# Designing a minibinder against ArcB

The target is the aerobic respiration control sensor protein ArcB from Pirellula sp. SH-Sr6A.

Target sequence: MLHNAMPSTTSHPVFHDSEDRTAINLDILSKHCQGNMAFSLALMQELENSAENHLETIRSHAEFQNLSGVGEAAHSLKGAAAILGAEHLAELAERIESGSAEGNRDRIKILIQELDVELSRCLEQILQIRTNGQVSPSGPQ

Starting minibinder: MSEEEQERIAQLGGRLFRAFVNGNDEELEELAEEIEERTKNHPKLYIAYVALKDLIEEEKKKDEEKQ

The two are predicted to dock like this:
């Protein structure tokens, strides 16, 4: 049987680690855009349009052992994530950048997998916002 | 100003953000000039644009400080 395609609802965020927070902190994004919804949506759309390319660029550089390329691509993603309020995505990008500077290829490979998961969380949230018109920072409704 | 024009200006803001992400300083400058011209008579949009521009400049400063 196919899974239900409806997004699941989350009742409450809790004071646990980063796993319990939304991928994009909508309070940060709203503040960065001075409460302008059209700008907030445009920024989210730009991440949505570029996410696969960001990931593939990092993967390609890592595959070809181009550590400076990994670092540059991760640095670029970190800046984008920070402006968008994607705190965990920015943290993962920073750790990939650090790993490239240290030459730690095994750690980079692991972090790229985590980056993929977190990018997917960001994209799912953006899709939910586009279909429901929600920009609320407190999670579901 | 029409909702369509507001949306077009917001999309230019998105492209400004993309130019920053791609490190395309030339495109960044060109887009900033266009957005400023389109928003100069629309205070609400101008304020949003300036806030985004300031954030981009702040992030660029962090990049320079890592050196």
């Amino acid at each position: 049987m196919l899974h239900n395609a409806m997004p699941s609802t989350t009742s409450h965020p809790v004071f646990h680690d980063s796993e319990d927070r939304t991928a994009i902190n909508l309070d940060i994004l709203s503040k960065h855009c001075q409460g302008n919804m059209a700008f907030s949506l445009a920024l989210m759309q730009e991440l949505e349009n570029s996410a696969e390319n960001h990931l593939e660029t990092i993967r390609s550089h890592a595959e070809f052992q181009n550590l400076s390329g990994v670092g540059e691509a991760a640095h670029s993603l970190k800046g984008a994530a920070a402006i968008l309020g994607a705190e965990h995505l920015a943290e993962l990008a920073e750790r990939i950048e650090s790993g490239s500077a240290e030459g730690n290829r095994d750690r980079i490979k692991i972090l790229i997998q985590e980056l993929d998961v977190e990018l997917s969380r960001c994209l799912e949230q953006i899709l939910q916002i586009r279909t429901n018109g929600q920009v609320s920072p407190s999670g579901p409704q | 100003m029409s909702e369509e024009e507001q949306e077009r200006i917001a999309q230019l803001g998105g492209r400004l953000f993309r130019a920053f992400v791609n490190g395309n300083d030339e495109e960044l400058e060109e887009l900033a000039e266009e957005i400023e011209e389109r928003t100069k008579n629309h205070p609400k949009l101008y304020i949003a644009y300036v806030a985004l521009k300031d954030l981009i400049e702040e992030e660029k400063k962090k990049d320079e400080e890592k050196q």

All structures and binding outcomes here are computed predictions, and none has been tested by experiment.

Variant 1. The mutation L52F, in the binder's third helix, weakens predicted binding. Leucine lies against the target's F39 and L43, and phenylalanine keeps both while also reaching I83. The binder's nearby A48 shifts from target N36 to Q34, which suggests that the ring fits only with some rearrangement. The starting design remains the running best.

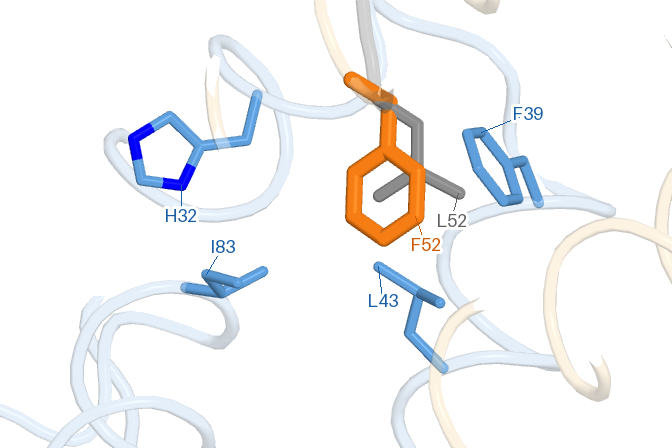
L52F with target H32, F39, L43 and I83, showing the old side chain in gray, the new one in orange and the target's residues in blue. The close-ups each come from a single predicted structure, whose polar contacts are dashed; the discussion ignores those that don't recur across predictions.

Variant 2. With A51Y, also in helix 3, predicted binding is much weaker. Alanine rests against Q34 in a target loop, whereas the tyrosine variant cannot be placed reliably on the target. A position that touches its partner with just a methyl group probably lacks room for an aromatic ring.

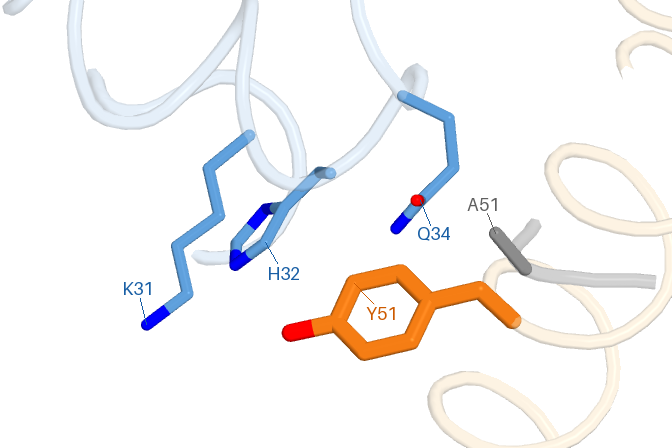
A51Y beside target K31, H32 and Q34.

Variant 3. A48Y, a turn earlier in that helix, makes predicted binding much weaker. The alanine nestles against target N36 and F39, and tyrosine leaves the binding mode uncertain. Here too, a small side chain seems to let the helix approach closely.

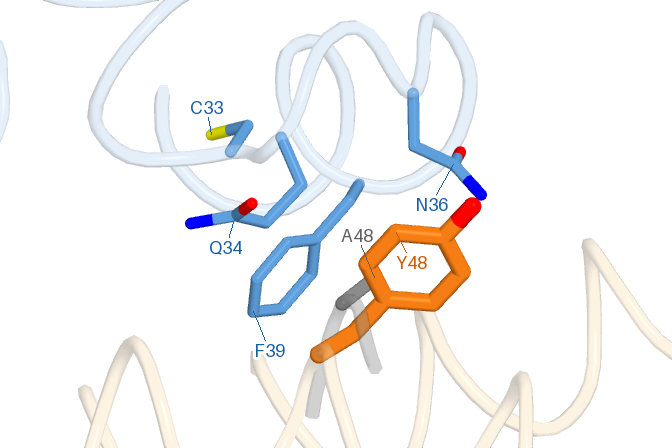
A48Y with target C33, Q34, N36 and F39.

Variant 4. I47S gives stronger predicted binding and becomes the running best. Both isoleucine and serine only graze target Q34 from helix 3, so the contacts do not explain the gain. One possibility is that a bulky hydrophobic group is unwelcome beside this polar loop.

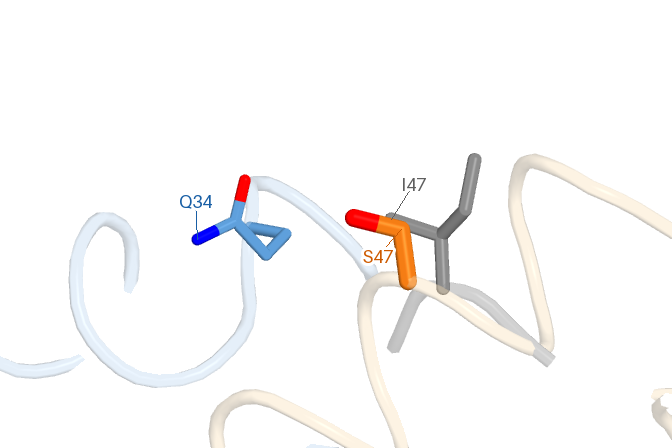
I47S next to target Q34.

Variant 5. After L55V, predicted binding is much stronger. Leucine in this helix 3 position contacts target H32, while valine touches both H32 and I83. The binder's L52 also gains a backbone-to-backbone hydrogen bond with H32, and its A51 eases away from Q34. The shorter side chain may let the helix settle more snugly. The running best now carries I47S and L55V.

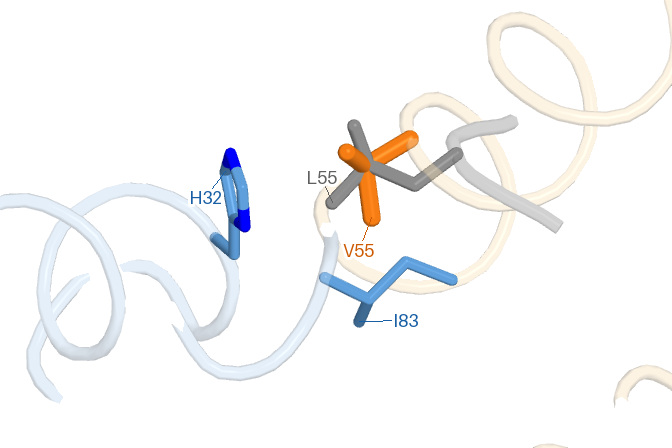
L55V with target H32 and I83.

Variant 6. The next mutation, I56M, yields weaker predicted binding and is dropped. Isoleucine only brushes target I83 from helix 3, and methionine makes fuller contact. Binder A51 also returns to Q34, but F20 loses target G79 and L52 loses F39. The added reach apparently disturbs more useful packing elsewhere.

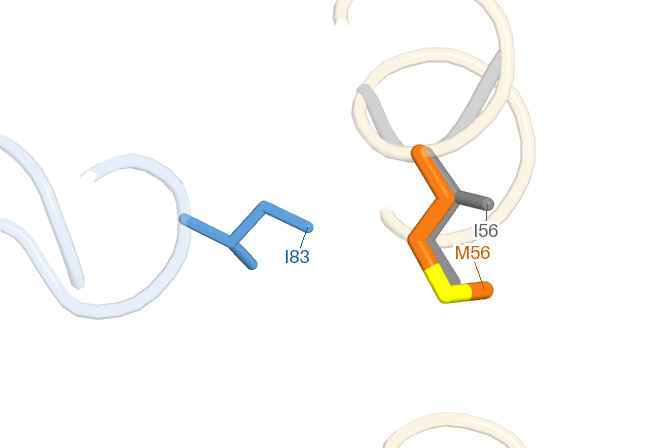
I56M beside target I83.

Variant 7. S47A leaves predicted binding about the same, so serine stays. Alanine skims target Q34 just as serine does, and a salt bridge from binder K66 to target E97 disappears without evident cost. The earlier gain at position 47 therefore probably comes from removing isoleucine, with little owed to serine's hydroxyl.

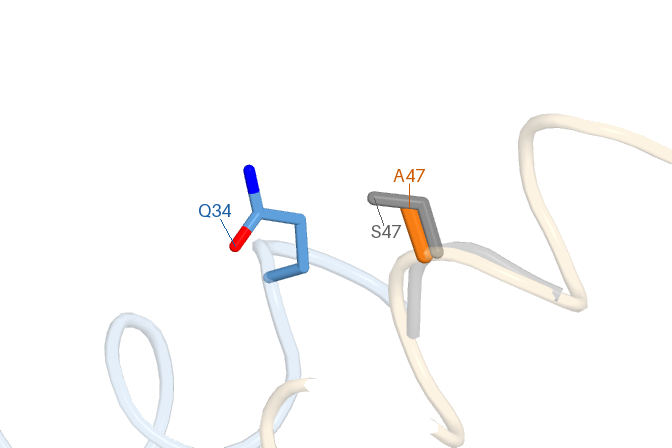
S47A next to target Q34.

Variant 8. D63S, late in helix 3, makes no real difference to predicted binding and is not kept. Aspartate touches target H75 and forms a hydrogen bond with it, while serine retains only the touch. Elsewhere, binder F17 picks up target L84. The hydrogen bond seems dispensable, unless that new contact makes up for it.

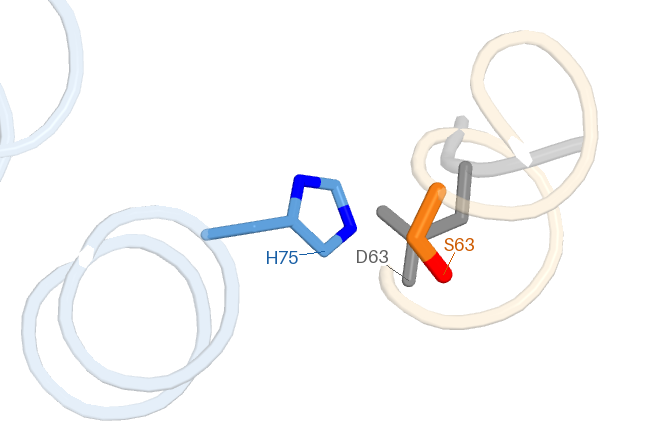
D63S with target H75.

Variant 9. Under V55P, predicted binding falls sharply. Valine bridges target H32 and I83, but the proline variant has no dependable docked position. Proline lacks the backbone NH needed for helical hydrogen bonding, so it probably distorts helix 3 where it meets the target.

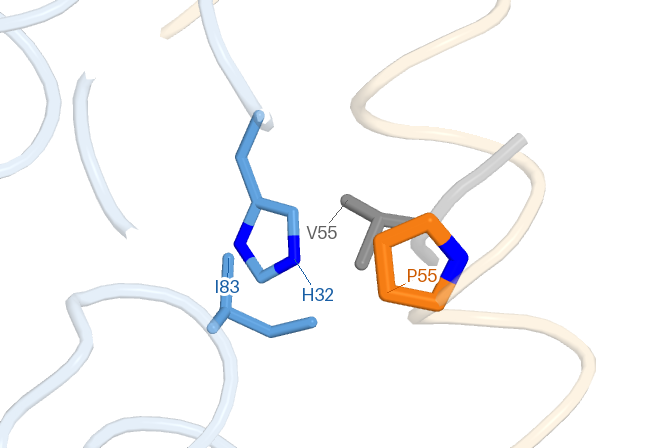
V55P with target H32 and I83.

Variant 10. F20S, in the binder's first helix, weakens predicted binding. Phenylalanine covers target G79 and I83, whereas serine makes no lasting contact, and binder A51's return to Q34 does not compensate. Glycine leaves an open spot on a helix surface, which a broad ring is likely to fill better than a small polar group.

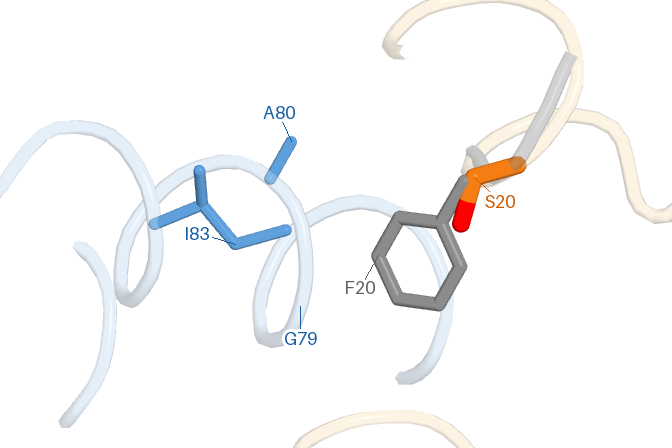
F20S with target G79, A80 and I83.

Variant 11. L52M makes predicted binding much weaker. Methionine preserves the contacts with target F39 and L43 and the backbone hydrogen bond with H32, and binder A51 regains Q34. The contacts alone do not account for the loss. Leucine's compact, branched shape may suit this site better than either a flexible chain or a ring.

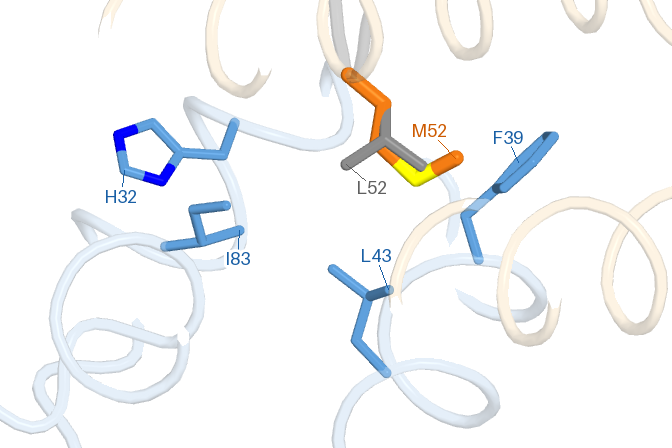
L52M with target H32, F39, L43 and I83.

Variant 12. With A51P comes a large drop in predicted binding. In the running best, alanine lightly touches the target stretch from K31 to Q34, and with proline no reliable complex emerges. Proline may bend the helix right beside the backbone hydrogen bond from binder L52 to target H32. Given the tyrosine result, position 51 seems to need both small size and helix compatibility.

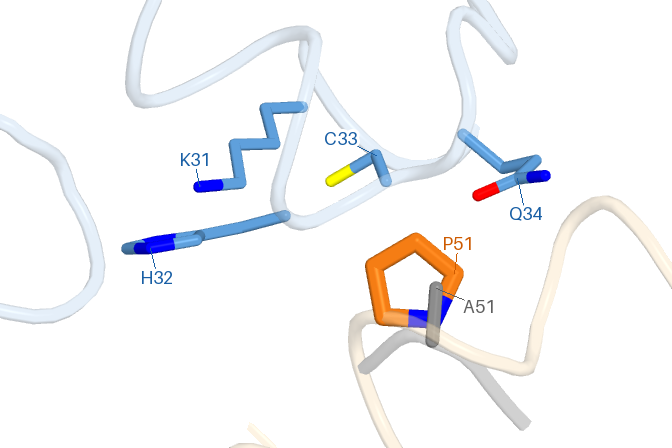
A51P laid onto the earlier design's pose, with target K31, H32, C33 and Q34.

Variant 13. F17M, in helix 1, has little effect on predicted binding, and phenylalanine is retained. The ring contacts target L43, E46, A80 and I83, and methionine keeps all but A80. Binder F20 loses G79 and E59 loses I83, while A51 regains Q34. A sizeable hydrophobic side chain appears sufficient here, even without aromatic character.

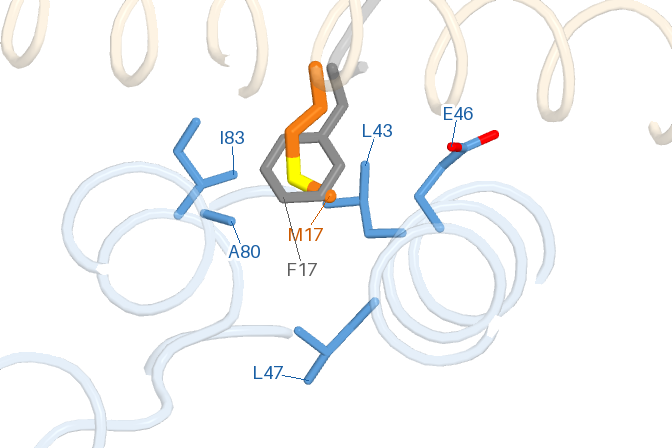
F17M among target L43, E46, L47, A80 and I83.

Variant 14. Y49K sends predicted binding steeply down. In the running best, this helix 3 tyrosine has only glancing contact with target F39, yet lysine makes the docking uncertain. So light a contact hardly explains the result. Tyrosine may help hold the binder's helices together, or a charge may be poorly tolerated near F39.

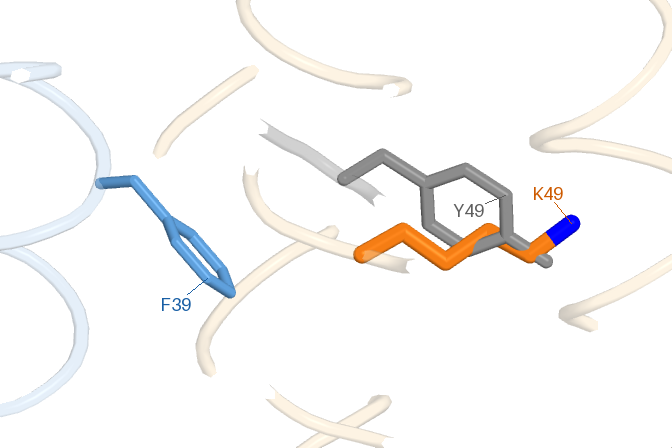
Y49K beside target F39.

Variant 15. For V21T, in helix 1, predicted binding is essentially unchanged, and valine stays. Both residues sit against target A80 and form a backbone hydrogen bond to S76. Threonine has nearly the shape of valine, and a bond made through the backbone can survive a change of side chain, which likely explains the tolerance.

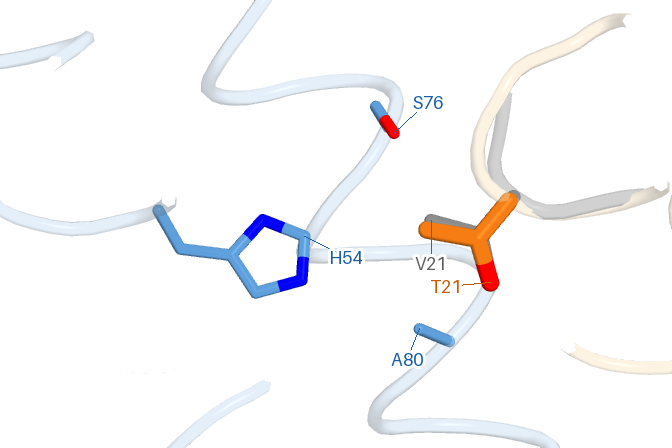
V21T with target H54, S76 and A80.

Variant 16. L52W leaves predicted binding much weaker. Leucine's fit against target F39 and L43, with its backbone bond to H32, gives way to an ill-defined complex. Tryptophan is probably too large, although the methionine result suggests that shape matters here as well as volume.

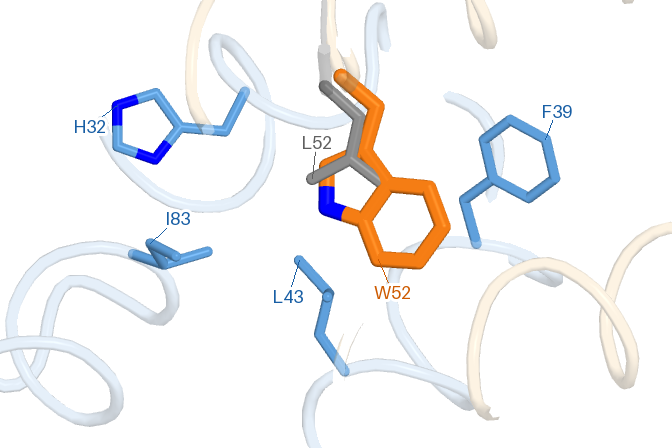
L52W with target H32, F39, L43 and I83.

Variant 17. Mutation R18Y, in helix 1, greatly weakens predicted binding. Arginine lies along target E46 and forms a salt bridge with it, while the tyrosine variant finds no trustworthy placement. A neutral ring cannot supply the complementary charge, so this pairing may be an important anchor, though the ring's shape could also interfere.

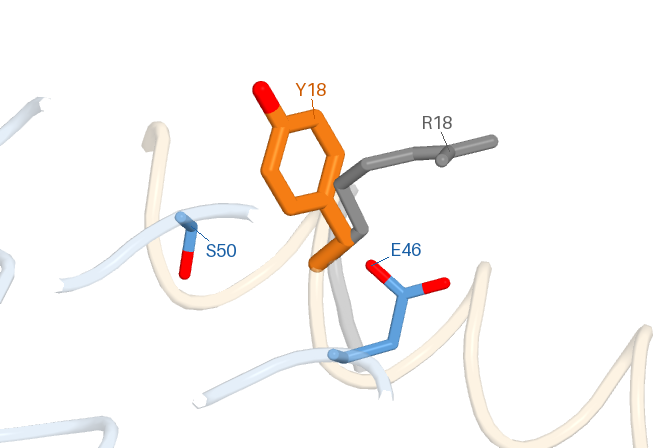
R18Y with target E46 and S50.

Variant 18. With I56T, predicted binding is much weaker. Isoleucine only just reaches target I83, yet threonine leaves the binder without a well-defined position. Since methionine also does worse, isoleucine's shape and hydrophobicity may matter for supporting the binder's own packing behind the interface.

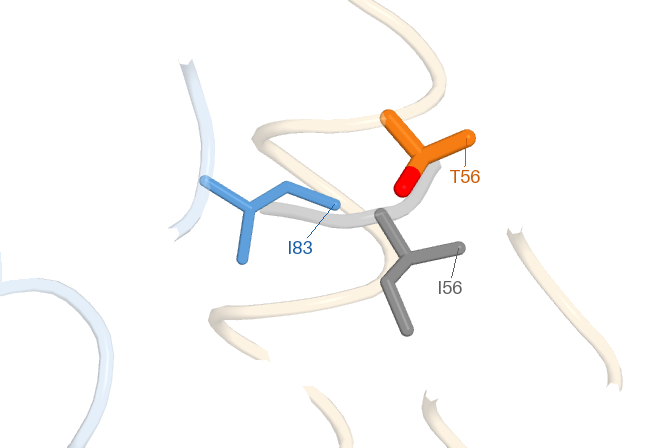
I56T beside target I83.

Variant 19. E7L, early in helix 1, leaves predicted binding at about the same level and is not adopted. Glutamate grazes target A38, and leucine holds no steady contact. The hydrogen bond from binder Q11 to target Q45 also vanishes, suggesting that neither it nor position 7 contributes much.

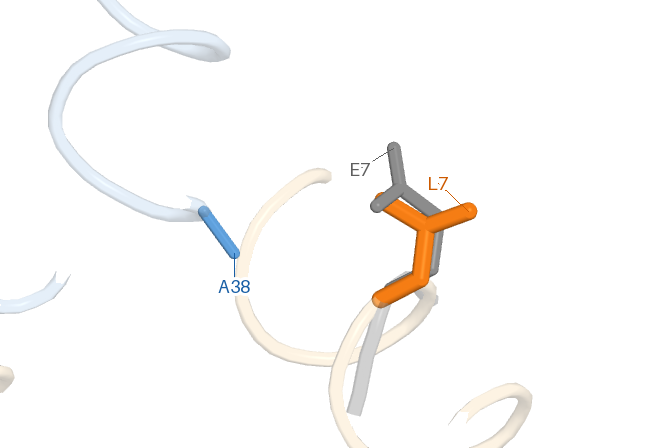
E7L near target A38.

The overall best is variant 5, which carries I47S and L55V. Its predicted binding is much stronger than the starting design's, and its interface is modelled with confidence.

Final minibinder: MSEEEQERIAQLGGRLFRAFVNGNDEELEELAEEIEERTKNHPKLYSAYVALKDVIEEEKKKDEEKQ

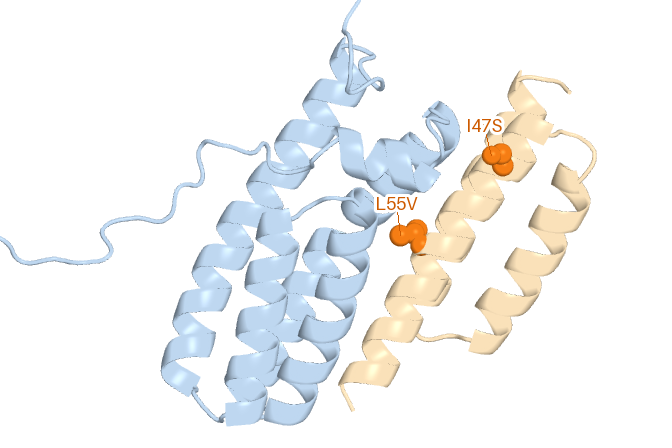
The whole final complex, with the target in pale blue, the binder in pale orange and the side chains that differ from the start as orange spheres.

The predictions favor a binder whose first and third helices cover the target's hydrophobic surface at F39, L43, A80 and I83 with closely fitted side chains. On helix 1, that means phenylalanine or methionine at 17, a broad group such as phenylalanine at 20, and valine or threonine at 21. Arginine at 18 supplies the charge that matches target E46. On helix 3, leucine is favored at 52, where the backbone also bonds to target H32, and valine at 55, spanning H32 and I83.

Facing the target's Q34 and N36, the predictions prefer small residues: serine or alanine at binder position 47, and alanine at 48 and 51. Binder Y49 and I56 are best preserved despite their light contacts, whereas positions 7 and 63 appear more forgiving. The changes to avoid are large rings at 48, 51 or 52, methionine at 52, proline within helix 3, a small polar residue at 20 or 56, and loss of the arginine at 18. An extra contact is not enough to improve predicted binding here, and both gains come from making a side chain smaller.